# A nanobody against the tRNA-binding domain of phenylalanine–tRNA ligase

A glutamate on a helix stands out at this site, offering a negative charge beside a stretch of methionines, leucines and exposed backbone. It belongs to our target, the tRNA-binding domain of the phenylalanine–tRNA ligase beta subunit from Campylobacter jejuni.

Target sequence: LKAPDKVVVGYVKEKIKHENSDKLSICQVDIGSETLQIVCGAANVDAGQFVAVATKGAIMPNGMEIKEAKLRGVDSCGMLCSSLELGFEKINEGIMLLDESIGKLELGRPLN

Starting nanobody: EVQLVESGGGLVQPGGSLTLSCAASGSTVDDYTMAWYRQAPGKKRELVAGIIDEDNTHYMDSVKGRFTISRDNAKNSVYLQMNSLRAEDTAVYYCAARQLGRGLSDMDYWGQGTLVTVSS

This is the structural model for those sequences.
């Protein structure tokens, strides 16, 4: 199994409610070299999690390129991925949470 | 919680054009990543086009340059403009939606579909 290029380990430092949507969270996600603001619609996202971050320019298995977007008026600079979005089997509802089963959880480490 | 109804399918000659519409209710389309899928007889359903916002669209290779996805928030609708139609574009076309901040995999909401037949 192989994740797309430019998908890296990140850490959710902060999660707050999007003021214009009941289902969106605004997350500050540390990828080692920088902290990215990422808007996420998954119910399971929370601060303190290690996550798979598709950074700008990542090409997802369905061919979609990750770009900067404005989601309900808030800038989003990446995507927090589910296992299905990475091309793996479904392992849970929502975003994929990382643990040391993939090796060291070094921020910014590529998952490919 | 969003309901999706497609329209605009029909019979068209090769080289012709059709516009498919997807009317949404229960929620606004700009709360979702919206997509068109199609399923030809005997084949798996496949992603045709997706839209996250006006600057973030995606198309399958075989339709790129011929099909255009668009969204009209005032009419709460998504469209697929299909030009230069070919026999292989014959399929049932489905409108689909997923909550924003997620990719185009594993769409949450689906319409019932509209049949497009390209035949002389």

Every structure and outcome here comes from computation, with no affinity ever measured. Numbering is sequential along each chain and follows no antibody scheme.

At the start, the binder's CDR3 loop meets that glutamate, target E85, through salt bridges from R98 and R102 and a backbone hydrogen bond from G103. Binder I52, H58 and L104 gather around target M64, while binder E1 and D31 pair with target K23 and R72, respectively. Each variant makes one substitution in the current lead, the best design so far.

## G to I at position 101

Q: Is G to I at position 101 likely to strengthen binding?

A: No, it is predicted to be neutral, and the lead stays. This CDR3 glycine only grazes the target. Isoleucine rests against target L71, but binder L100 leaves target R72, so the changes may cancel.

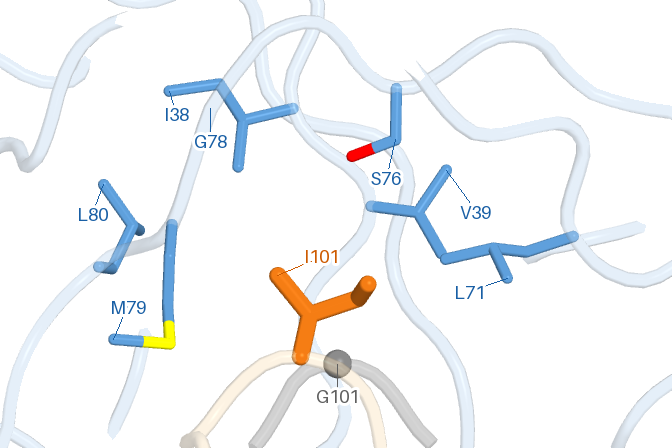
G to I at position 101, with the old residue gray, the new one orange, and target residues including V39, L71 and M79 blue. Dashes in these pictures mark polar contacts in a single prediction; the text goes by what most predictions agree on, which may be fewer bonds.

## D to F at position 53

Q: Does D to F at position 53 make a poorer binder than the current lead?

A: Yes, far poorer in the prediction, so it is dropped. The CDR2 aspartate lightly brushes target A69 and K70. With phenylalanine, the binder cannot be placed reliably, leaving no new contacts to interpret.

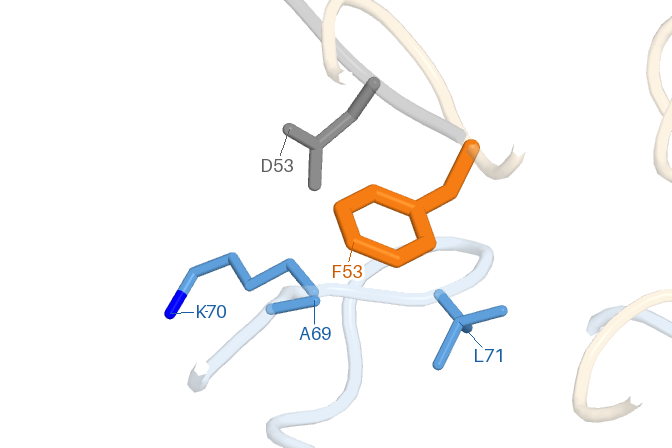
D to F at position 53, with target A69, K70 and L71.

## L to I at position 100

Q: A quick check on L to I at position 100: gain, loss, or wash?

A: A predicted wash, and leucine stays. This CDR3 side chain trades target R72 for L24 and L71. Those greasy neighbours suit isoleucine, yet bring no clear advantage.

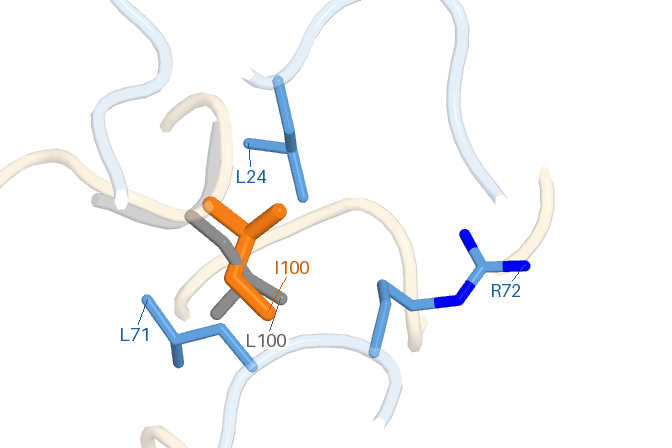
L to I at position 100, with target L24, L71 and R72.

## D to F at position 106

Q: Should we expect D to F at position 106 to strengthen binding?

A: No, it is modelled as neutral and is not kept. The CDR3 aspartate lies against target L84, and phenylalanine reaches E85 as well. Binder G103 loses its hydrogen bond to target E85, perhaps offsetting the added packing.

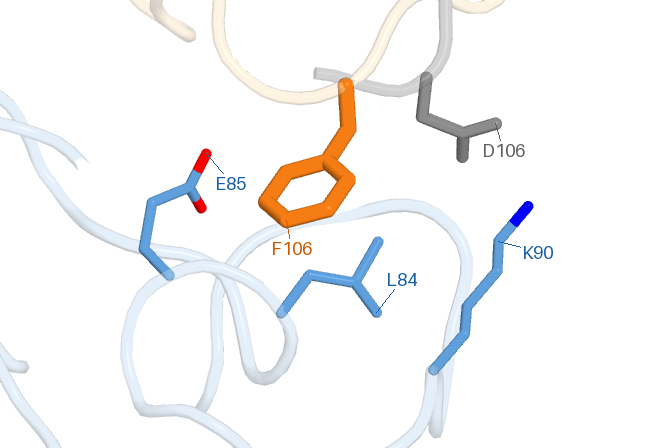
D to F at position 106, with target L84, E85 and K90.

## D to L at position 53

Q: Is the variant with D to L at position 53 a poorer binder?

A: Yes, it is predicted to be much poorer and is discarded. Aspartate's light contact with target A69 and K70 again gives way to an uncertain placement. Since both hydrophobic replacements fail, this position may need a small or polar side chain.

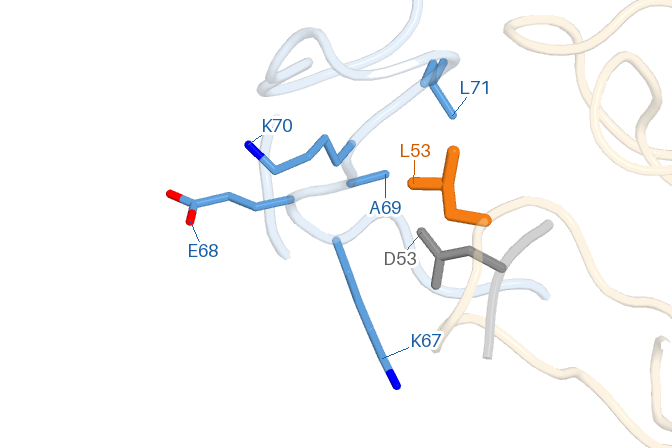
D to L at position 53, overlaid on the earlier design's pose, with target A69, K70 and L71.

## G to Y at position 101

Q: G to Y at position 101: gain, loss, or wash?

A: A computed wash, so glycine remains. Like isoleucine, tyrosine turns a glancing contact with target L71 into packing, while binder L100 loses target R72. There seems to be room for bulk here, but little reward.

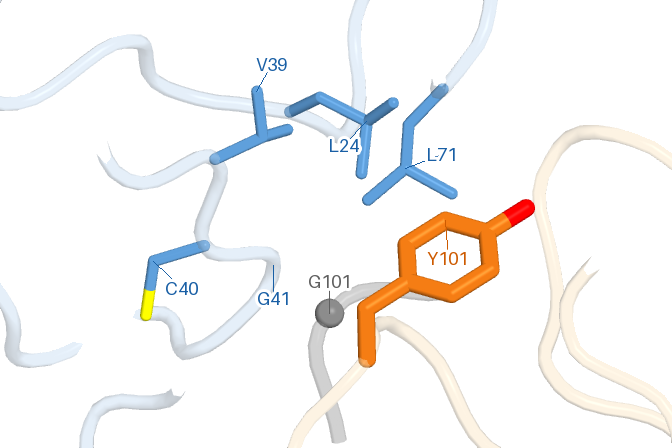
G to Y at position 101, with target V39, G41 and L71.

## R to G at position 102

Q: Is R to G at position 102 likely to strengthen binding?

A: Yes, the prediction improves, and this becomes the current lead. The CDR3 arginine lies on target G41 and A42 and forms a salt bridge with E85, whereas glycine merely skims M79 and E85. Meanwhile, binder D53 gains a hydrogen bond to the backbone of target K70. Removing the long side chain may let the binder settle in a way that outweighs the lost charge pair.

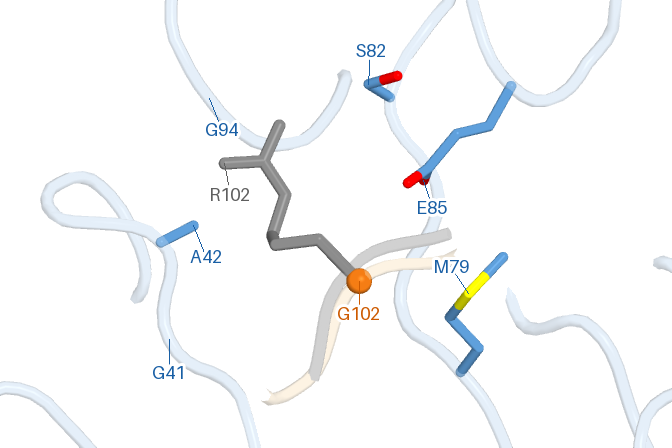
R to G at position 102, with target G41, A42, M79 and E85.

## H to F at position 58

Q: Does H to F at position 58 give a poorer binder than the current lead?

A: No, an equivalent one by prediction, and histidine stays. Either ring in this CDR2 position covers target G63 and M64. Phenylalanine cannot make histidine's hydrogen bond to the backbone of target N62, which suggests that bond is dispensable.

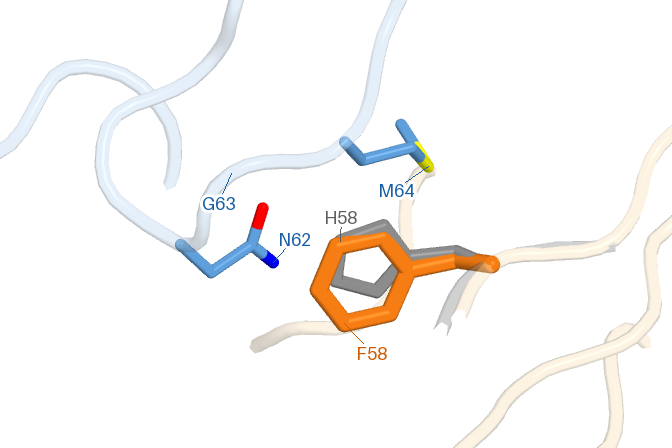
H to F at position 58, with target N62, G63 and M64.

## G to R at position 103

Q: Is G to R at position 103 a gain, a loss, or a wash?

A: A large predicted loss, so glycine stays. Arginine keeps the backbone hydrogen bond to target E85 and adds packing there, but binder R98 loses its salt bridge to that glutamate. The long side chain may crowd the loop despite its complementary charge.

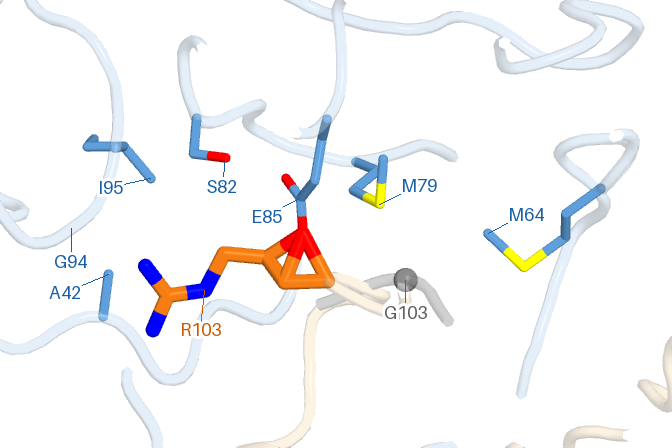
G to R at position 103, with target M79, S82 and E85.

## R to Y at position 98

Q: Is R to Y at position 98 likely to tighten binding?

A: No, the expected effect is neutral, and the lead is unchanged. Tyrosine gives up the salt bridge and scarcely reaches target S82 and E85. New interactions, including binder D30 with target R72 and binder D31 with target S21, may compensate. Losing this bridge is therefore unlikely to explain the previous variant by itself.

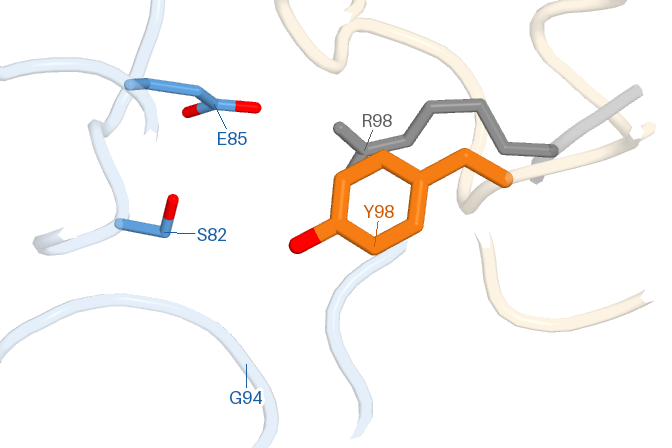
R to Y at position 98, with target S82, E85 and G94.

## G to K at position 103

Q: Does G to K at position 103 make a poorer binder?

A: Yes, far poorer as modelled, and it is set aside. Glycine's backbone bonds to target E85, while the lysine variant has no dependable bound arrangement. As with arginine, length or positive charge may be the trouble.

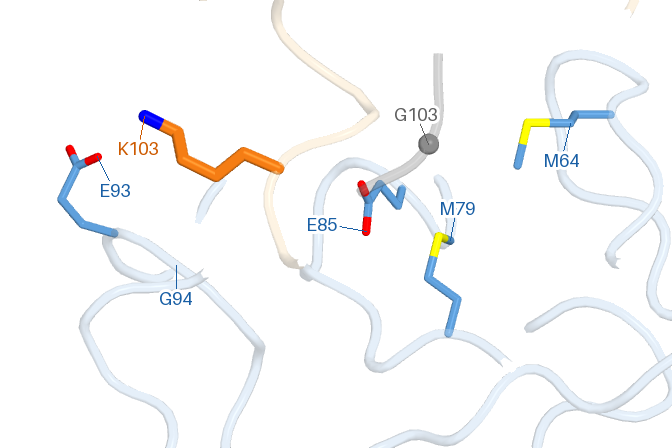
G to K at position 103, overlaid on the earlier design's pose, with target M64, M79 and E85.

## G to E at position 101

Q: A quick check on G to E at position 101: gain, loss, or wash?

A: A large computed loss, so it is not kept. Glutamate presses on target G41 and A42, where glycine makes little contact. Isoleucine and tyrosine are tolerated, albeit in the starting design, so charge is a likelier cause than size. A carboxylate may lose water here without finding a positive partner.

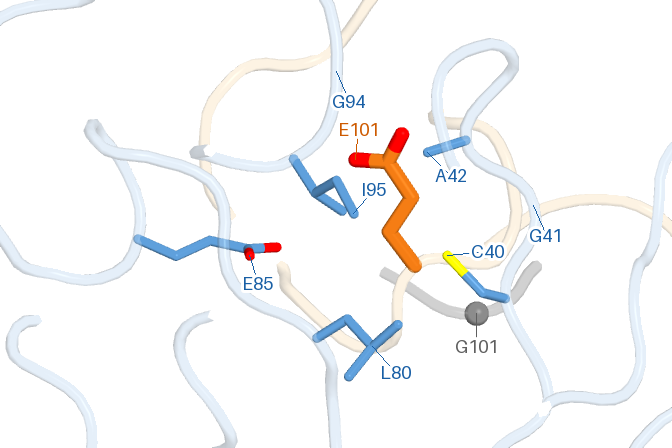
G to E at position 101, with target G41, A42 and E85.

## I to L at position 52

Q: Is I to L at position 52 likely to strengthen binding?

A: No, it is predicted to be neutral, and isoleucine remains. Both isomers in this CDR2 position sit against target M64, whose flexible, nonpolar side chain can plausibly accommodate either shape.

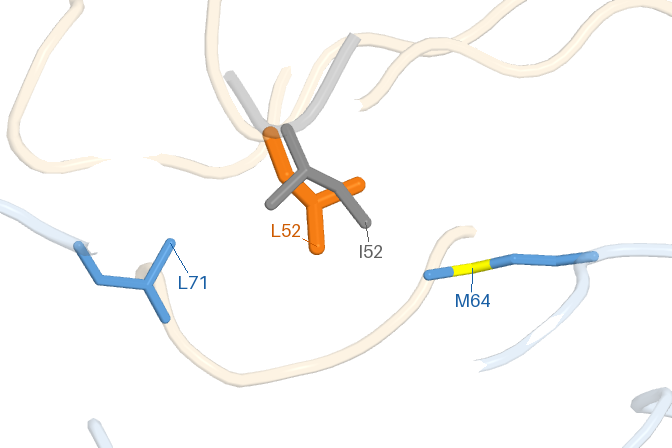
I to L at position 52, with target M64 and L71.

## Q to D at position 99

Q: Is the variant with Q to D at position 99 a poorer binder?

A: No, it is predicted to bind better and becomes the current lead. The CDR3 glutamine touches target K23 and G41, while the shorter aspartate lies against G41 and A42. In CDR1, binder D30 gains a salt bridge with target R72, and binder D31 bonds to target S21 and packs against K23. The benefit may come from this wider adjustment, though similar CDR1 contacts also appear in variants that do not improve.

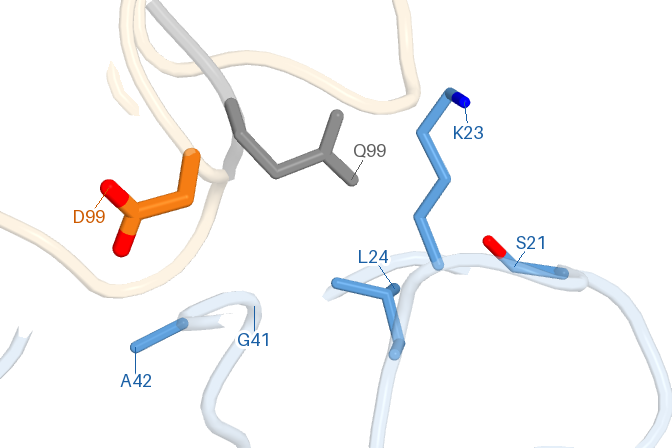
Q to D at position 99, with target K23, G41 and A42.

## N to S at position 56

Q: N to S at position 56: gain, loss, or wash?

A: A predicted loss, and the lead holds. The CDR2 asparagine hydrogen-bonds to the backbone of target E68. Serine is also polar but only brushes target A69, probably because it is too short to span the gap.

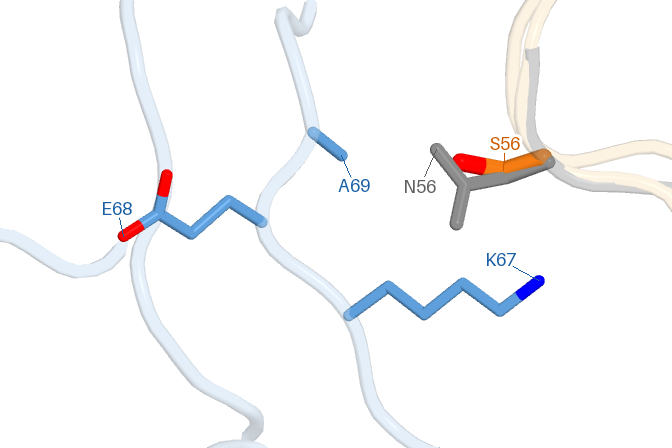
N to S at position 56, with target K67, E68 and A69.

## D to L at position 106

Q: Should we expect D to L at position 106 to strengthen binding?

A: No, it is predicted to weaken binding greatly, so aspartate stays. Leucine still meets target L84 but loses the hydrogen bond that aspartate now makes to S82. Binder L47 and H58 also lose their packing on target N62 and M64, respectively. The neutral phenylalanine variant comes from a design lacking the S82 bond, which may explain the difference.

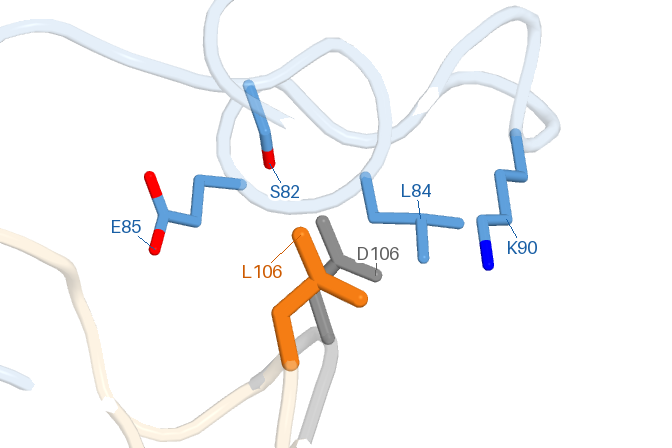
D to L at position 106, with target S82, L84 and E85.

## N to Y at position 56

Q: Does N to Y at position 56 make a poorer binder than the current lead?

A: No, a better one by prediction, and it takes the lead. In place of asparagine's bond to target E68, tyrosine hydrogen-bonds to the backbone of target E65 and K67 and packs against K67 and A69. A broad ring with a polar tip appears to suit this exposed backbone, even though binder D53 loses its bond to target K70.

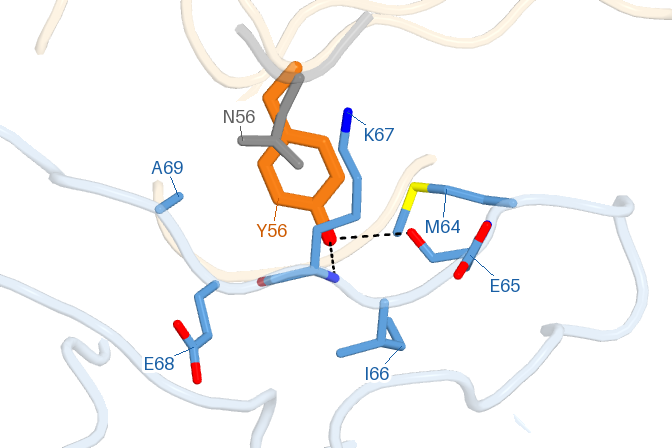
N to Y at position 56, with target E65, K67, E68 and A69.

## Y to Q at position 56

Q: Is Y to Q at position 56 a gain, a loss, or a wash?

A: A computed loss, so tyrosine stays. Glutamine still touches target K67 and restores the bond to the E68 backbone, but gives up tyrosine's bonds and its packing on A69. A flexible amide seems unable to match the ring's reach and surface.

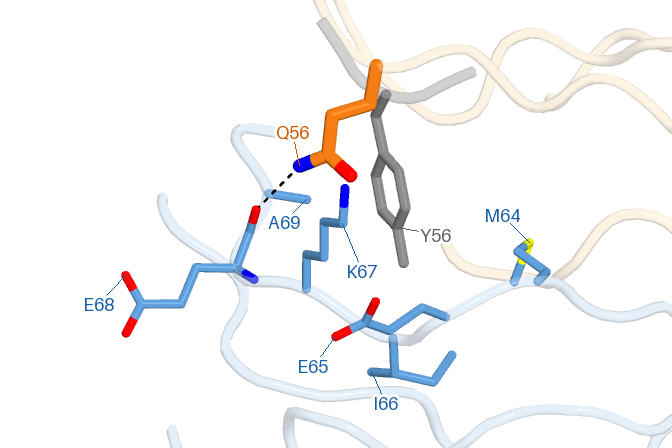
Y to Q at position 56, with target E65, K67, E68 and A69.

## The final design

The best design combines R to G at position 102, Q to D at position 99 and N to Y at position 56. It is predicted to bind far better than the start, with a confidently modelled interface.

Final sequence: EVQLVESGGGLVQPGGSLTLSCAASGSTVDDYTMAWYRQAPGKKRELVAGIIDEDYTHYMDSVKGRFTISRDNAKNSVYLQMNSLRAEDTAVYYCAARDLGGGLSDMDYWGQGTLVTVSS

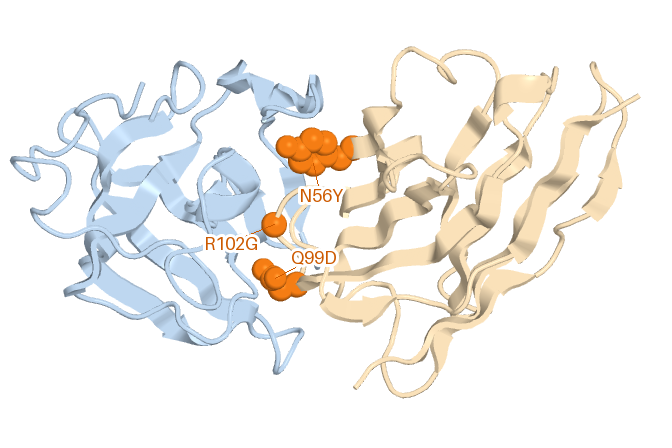
The final complex, with the target pale blue, the binder pale orange, and side chains that differ from the start as orange spheres.

## What this target wants

In the binder's CDR2, the predictions favor tyrosine at 56, where it both packs and bonds along the target's E65 to A69 stretch. Target M64 is covered by binder L104, an aliphatic residue at 52 and a ring at 58, with some freedom at the latter two. At the positively charged end of the site, acidic binder residues E1, D30 and D31 engage target K23 and R72.

In CDR3, they favor aspartate at 99 against target G41 and A42, leucine or isoleucine at 100 near target L24 and L71, and glycines at 102 and 103 beside target E85. Aspartate suits 106 once it reaches target S82, while binder R98 appears replaceable.

The predictions argue against bulky hydrophobic residues at binder position 53, serine or glutamine in place of tyrosine at 56, glutamate at 101, long positive side chains at 103 and leucine at 106. Around target E85, they favor a compact loop with a backbone hydrogen bond over additional positive charge.